The target is a substrate of the Dot/Icm secretion system from Legionella, possibly a single domain of it.

Target sequence: MAQEKVECSPADTELLFREAILSIVHVCQAIFTDVQGLQKTQMELLIHYADVINNSLTTAIMSNSDMSDFHQCFSQTLDKDPTIIQFKRDYEEVNEQLKNCLSFSEQLKTEYEKFNNGSLEQVEISKHLLPKLTFLKTKVSKDDFKKPLDFNTLNCQ

Starting minibinder: MRRREEEKREIFADFFRKSRGQSRRMAEAIQRLLELLSDDDDDTEEEIEEVLDEIAETIADRRRSNREALRAL

Backbone model:
Amino acid sequence: MAQEKVECSPADTELLFREAILSIVHVCQAIFTDVQGLQKTQMELLIHYADVINNSLTTAIMSNSDMSDFHQCFSQTLDKDPTIIQFKRDYEEVNEQLKNCLSFSEQLKTEYEKFNNGSLEQVEISKHLLPKLTFLKTKVSKDDFKKPLDFNTLNCQ
Amino acid sequence: MRRREEEKREIFADFFRKSRGQSRRMAEAIQRLLELLSDDDDDTEEEIEEVLDEIAETIADRRRSNREALRAL
């Protein structure tokens, strides 16, 4: 009689999906904001670093060469800097993991749409994911993950 | 003038070194989070909390590093 045939009500499952998607989106937003802050700081620092190199290169080039050589030397100097190369590589790795996180969020949205349309049985997803999603909701409410994702402001092409 | 260039180079080197470490920490933490969420094992809540804390700590560390670098300009 008291058999475990019902895992979650449809209303409970819908709430968990909505909160799970929101929680993962908030994590993605925090990571995206971190990447944006890094890009902005890098740009500001590189402008000042280039100004230092530019003055030195300008002096050398005006002694020996025309201005077209300056642009080539300047670009090649920055592209050869081992620190800049490694920074770009590490940035690309974070950006790739952010794409994977966004892809997981899209997978959850797809599963929610199947559930909402009645195409997916309630049980299949909820057994493995529900405890983790409930915990994620509790944890994501912390300060660094609280701000809701505004897809209009994240409309980076 | 030469002293100014050396000070700026040190600021840049310090920023990029810290940023490299923070980027590696972030990428590893995100990958671990996705693995834990995809795992069939239900007993991963403590590990998920540790990873979320690592992500939050890395973001906070990066914000401090960004502020310090920009103030030094």

All structures and outcomes here come from computation, not from experiment.

## Round 1: D41→N

The binder's D41→N ranks better than the starting design and becomes the current lead. This loop residue makes a backbone hydrogen bond to the target's K132 both before and after, while binder F12 loses touch with target H48. The swap removes a negative charge from a very acidic loop, which may help, but the contacts show no clear cause.

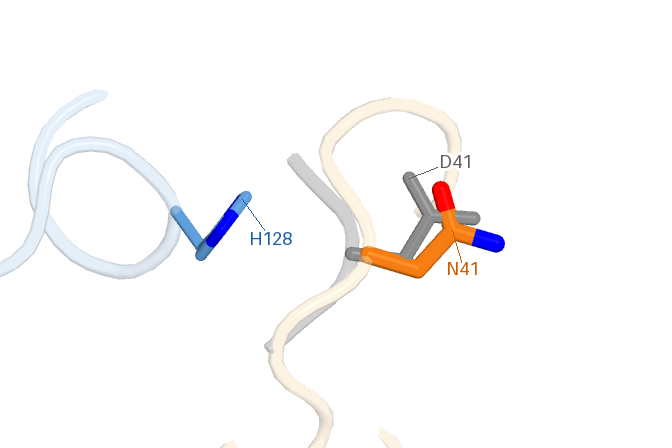
D41→N near target H128, with the old side chain gray, the new one orange and target residues blue. In every panel, a dashed line is a polar contact in that particular model; the text goes by what most predictions agree on, which may be fewer bonds.

## Round 2: R20→E

R20→E ranks far worse than the current lead. In helix 1, R20 lies against the target's Q86 and forms a salt bridge with its D90. With glutamate the complex cannot be modelled reliably, plausibly because two negative charges would face each other.

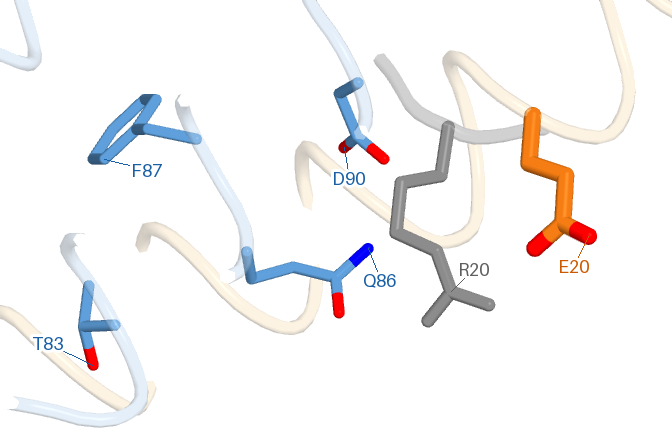
R20→E with target T83, Q86, F87 and D90.

## Round 3: I30→L

With I30→L in helix 1, the design ranks worse. Leucine keeps isoleucine's contacts with target I31 and Q97 and adds L98 and C101. However, binder R9 leaves target Y49 and binder D40 leaves target H128, so the new shape may disturb the fit farther away.

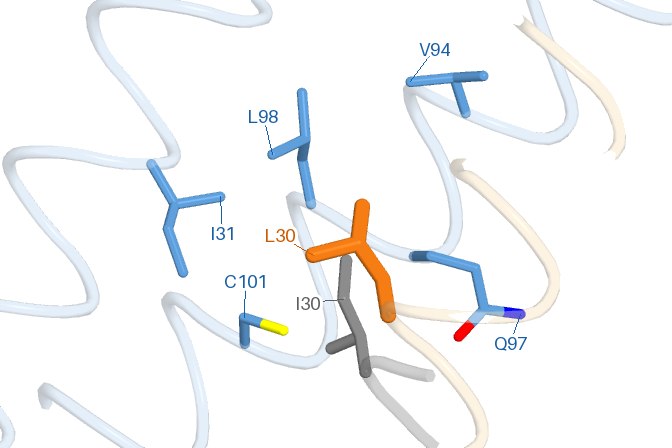
I30→L among target I31, V94, Q97, L98 and C101.

## Round 4: K8→L + L37→N + L52→F

K8→L + L37→N + L52→F ranks far worse, with no dependable model of the complex. In the lead, K8 and L37 of helix 1 rest on target V52 and F104 respectively, and L52 of helix 2 meets target L136 and K139. Asparagine may suit F104 poorly, or phenylalanine may crowd its site, but the effects cannot be separated.

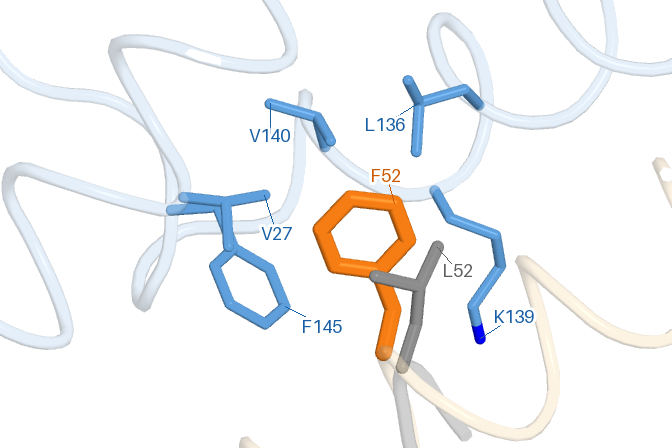
L52→F overlaid on the earlier pose, with target V27, L136, K139, V140 and F145.

## Round 5: S23→N

On its own, S23→N ranks worse. Serine in helix 1 touches target D90, and the longer asparagine also reaches V94, while binder K8 gains a salt bridge to target D51. These added contacts do not explain the drop.

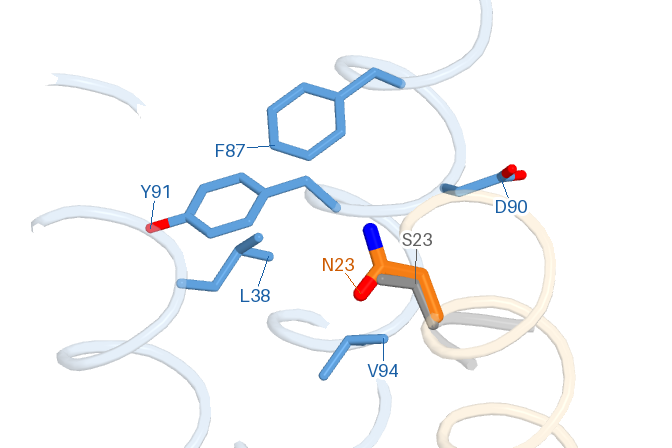
S23→N with target L38, F87, D90, Y91 and V94.

## Round 6: R9→I

The R9→I variant ranks far worse. R9, early in helix 1, leans on the target's Y49, and with isoleucine the binder's placement becomes uncertain. A short, branched side chain may be unable to lie along the aromatic ring as arginine can.

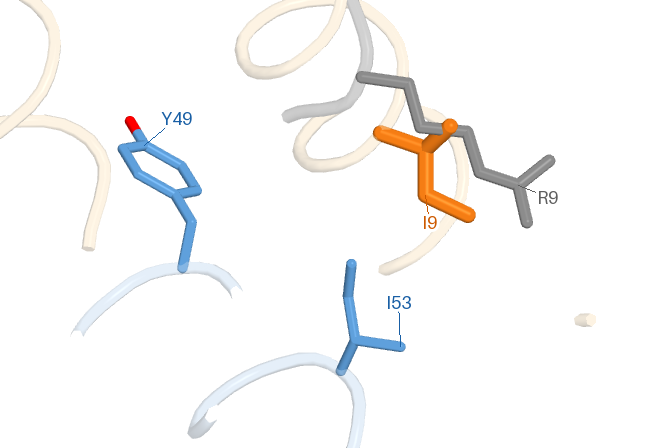
R9→I beside target Y49 and I53.

## Round 7: T44→D

T44→D, in the loop, ranks worse. Aspartate retains threonine's contact with target K132 and adds a salt bridge to it, and binder D39 also pairs with that lysine. Crowding more negative charge into this loop may cost more than the bridges return.

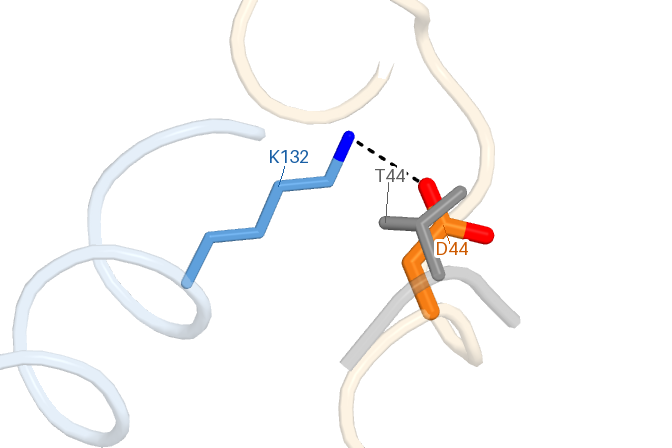
T44→D next to target K132.

## Round 8: L34→E

After L34→E, the design ranks far worse. Late in helix 1, leucine nestles against target N100, C101 and F104, whereas glutamate reaches only F104. Binder E5, F15 and L52 also lose contacts. This largely nonpolar patch probably offers a carboxylate little in exchange for shedding its water.

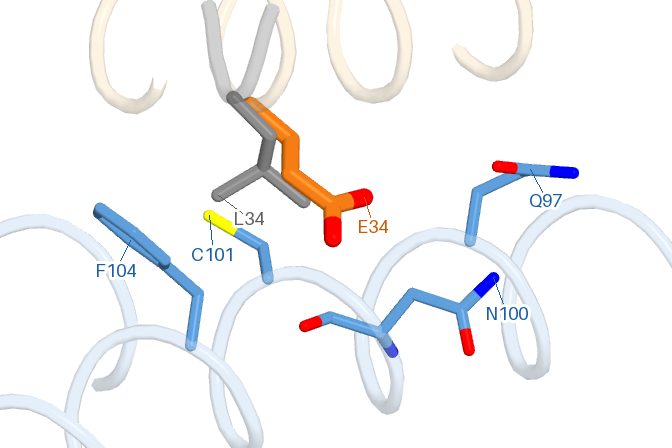
L34→E with target Q97, N100, C101 and F104.

## Round 9: I30→V + L37→Q + D39→P

Together, I30→V + L37→Q + D39→P rank far worse and give no trustworthy docked structure. In the lead, I30 meets target I31 and Q97, L37 covers target F104, and the backbone of D39 hydrogen-bonds to target K132. The swaps trim one hydrophobic side chain, make another polar and stiffen the loop, and any of them could be responsible.

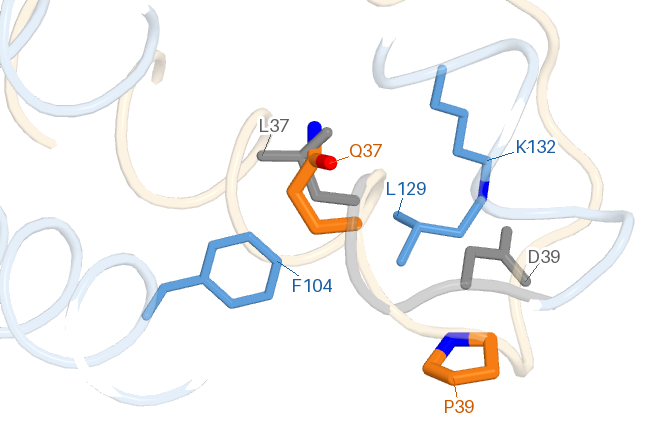
L37→Q and D39→P overlaid on the earlier pose, with target F104, L129 and K132.

## Round 10: Q31→H

Q31→H ranks worse than the lead. Glutamine in helix 1 only grazes the target's Q97, and histidine settles against it more fully. Binder R9 meanwhile loses target Y49, although nothing at the swapped position explains the decline.

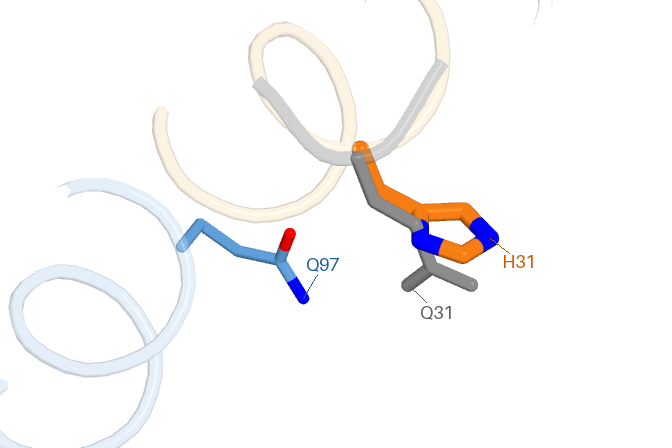
Q31→H beside target Q97.

## Round 11: E5→D + Q31→G + D43→E

The combination E5→D + Q31→G + D43→E ranks far worse, leaving the binding mode unresolved. Beforehand, E5 touches target V52, Q31 skims target Q97, and loop residue D43 has no lasting partner. Aspartate and glycine both favor helices less than the residues they replace, so a weakened helix 1 is one possible cause.

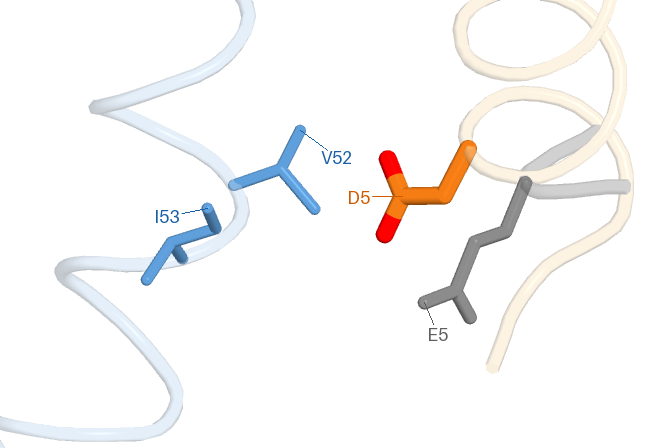
E5→D near target V52 and I53.

## Round 12: D39→S

With D39→S in the loop, the binder ranks worse. Serine preserves the backbone hydrogen bond to target K132 and adds another hydrogen bond to it, while binder A56 loses target F145. The added bond may be a poor substitute for a negative charge near that lysine.

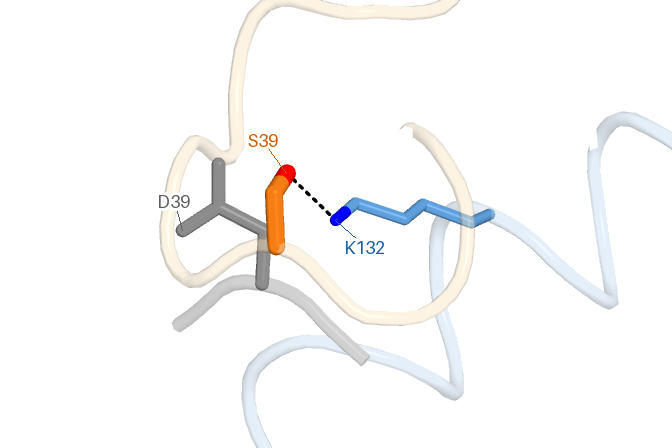
D39→S next to target K132.

## Round 13: L34→V + I48→T + R63→F

L34→V + I48→T + R63→F ranks worse, and the binder moves on the target. Valine keeps target N100 and C101 but no longer reaches F104. In helix 2, threonine keeps target F135 but gives up K132, while phenylalanine finds target L38 and L154 where arginine had no regular contact. The new aromatic contacts may not offset the shorter reach at 34 and 48, though no swap is tested alone.

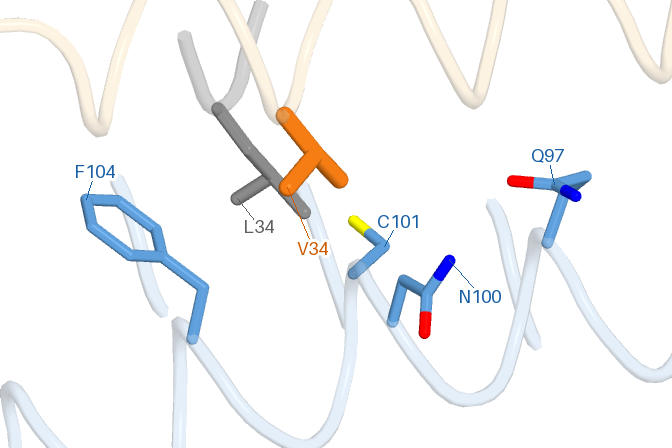
L34→V with target Q97, N100, C101 and F104.

## Round 14: F16→S + D43→A + E45→K

The design carrying F16→S + D43→A + E45→K ranks far worse. In helix 1, F16 sits against target Q42, T83 and F87, and serine trades all of that for a hydrogen bond to target D90. A43 just brushes target K132, and position 45 stays on target F135. Binder L37, D39 and D40 lose contacts too. Removing the aromatic ring is a likely contributor, but its share is unknown.

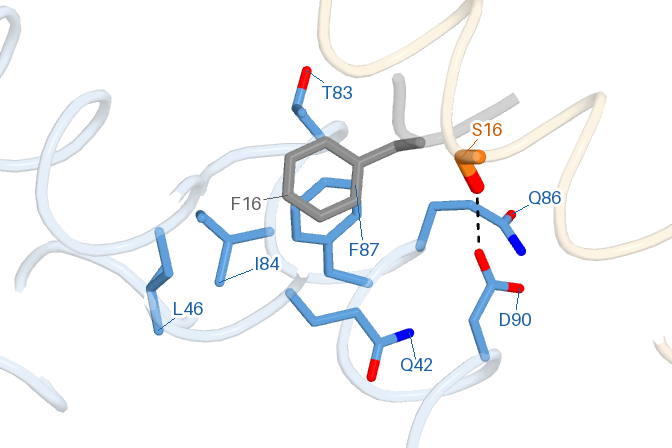
F16→S with target Q42, L46, T83, I84, Q86, F87 and D90.

## Round 15: S23→N + D40→G + I59→K

S23→N + D40→G + I59→K ranks far better, and all three swaps carry forward in the new lead. In helix 2, I59 touches target A30 and D34, whereas lysine runs along target V35 and L38 and forms a salt bridge with D34. N23 meets target D90 and V94 as in round 5, but now also hydrogen-bonds to Q42. G40 loosens the loop's contact with target H128.

The binder repositions, with its M26 gaining target V35 and its R62 gaining target Q42, while its E5, R9 and F15 lose earlier contacts. Since S23→N alone ranks worse, the gain appears to need one or both of the other swaps.

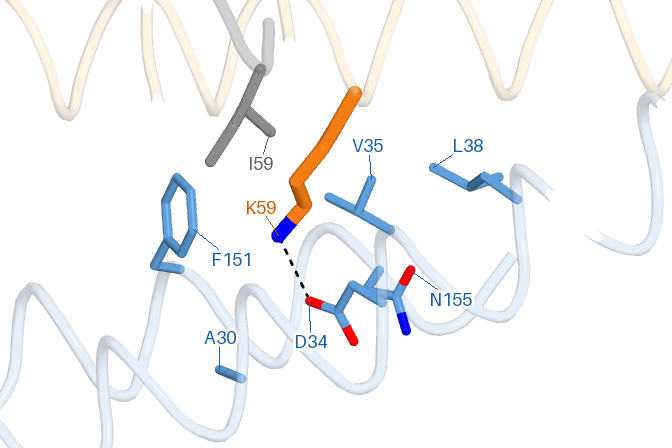
I59→K with target A30, D34, V35, L38, F151 and N155.

## Round 16: R20→F + N66→Y + A69→M

Against the new lead, R20→F + N66→Y + A69→M ranks far worse and yields no credible bound arrangement. In that lead, R20 lies on target T83 and F87. In helix 2, N66 meets target T41 and L45, and A69 touches L45 and makes a backbone hydrogen bond to target Y49. Bulky replacements may overfill these sites.

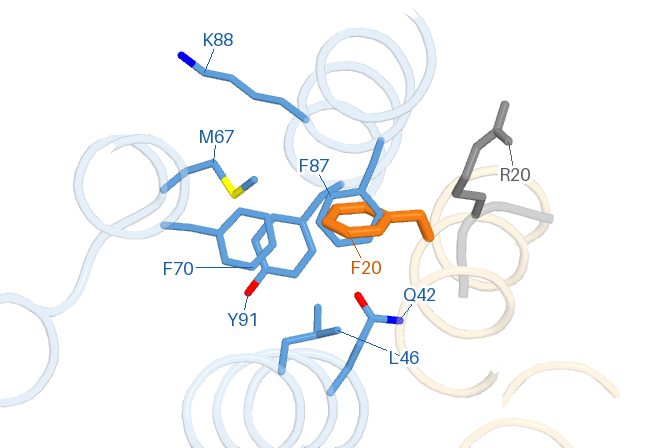
R20→F overlaid on the earlier pose, with target Q42, L46, M67, F70, F87, K88 and Y91.

## Round 17: S19→P + R62→E + L73→H

With S19→P + R62→E + L73→H, the design ranks far worse and docks differently. Position 19 still touches target Q42, but position 62 exchanges target L38 and Q42 for M43, and the terminal histidine lacks leucine's hold on target H48 and Y49. Proline may kink helix 1, though the charge reversal and the lost leucine could matter as much.

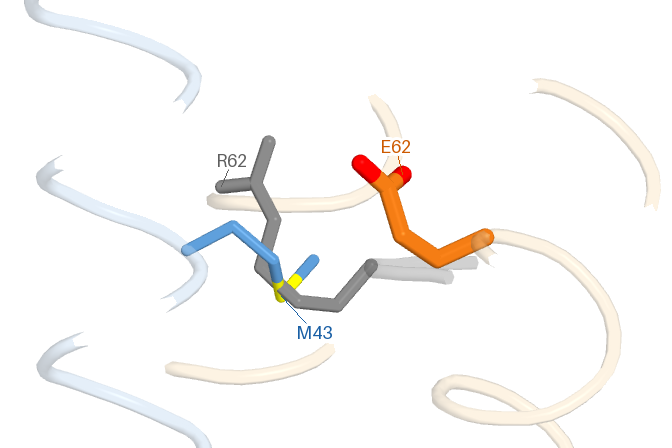
R62→E near target M43, with the old binder superimposed on the new pose.

## Round 18: I11→V + K59→R + R63→N

I11→V + K59→R + R63→N ranks about the same, so the lead is kept. Valine falls away from target Y49, and asparagine barely reaches target L38, where R63 meets both L38 and Q157. R59 trades target V35 and L38 for L149 but keeps the salt bridge to D34, suggesting that either positive side chain can serve.

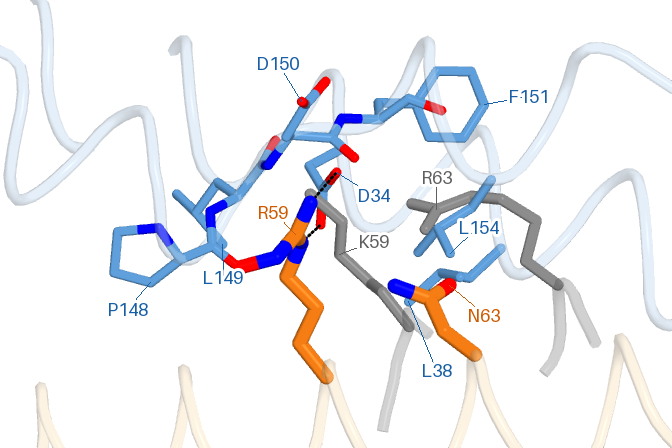
K59→R and R63→N with target D34, L38, P148, L149, D150, F151 and L154.

## What the target wants

The best design comes from round 15 and carries S23→N + D40→G + D41→N + I59→K. It ranks far better than the start, with a confidently predicted interface.

Final sequence: MRRREEEKREIFADFFRKSRGQNRRMAEAIQRLLELLSDGNDDTEEEIEEVLDEIAETKADRRRSNREALRAL

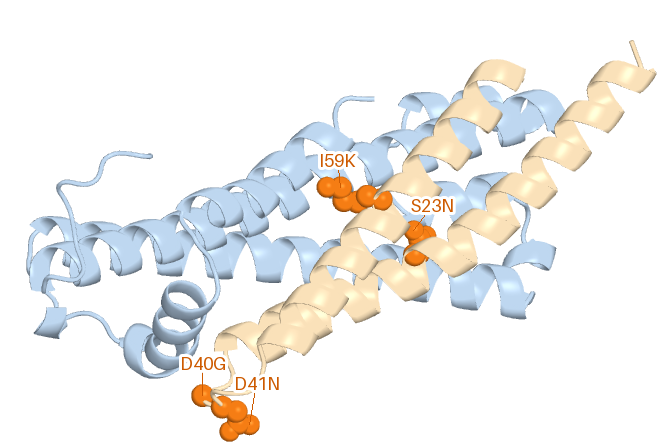
The final complex, with the target pale blue, the binder pale orange and side chains that differ from the start as orange spheres.

The predictions favor a hydrophobic face on binder helix 1. F12, F15 and F16 cover the target surface around L45, L46, Y49 and F87, and M26 and I30 lie against target V35, V94 and I31. L34 and L37 meet target F104. Isoleucine is preferred to leucine at 30, and leucine to glutamate at 34.

Around that face, the models favor long positive side chains: arginine at binder 9 and 20, R24 paired with target D90, and lysine or perhaps arginine at 59 paired with target D34. Binder N23 hydrogen-bonds to target Q42, but is favored only alongside G40 and K59. The binder's loop holds target K132 largely through its backbone, with aspartate preferred at 39, asparagine at 41 and threonine at 44.

The predictions argue against acids at binder 20, 34 and 44. On weaker evidence from combined swaps, they also disfavor polar residues at 16 and 37, glycine or proline within helix 1, and added bulk at 20, 66 and 69 together. An extra local contact or salt bridge is not by itself a sign of stronger predicted binding.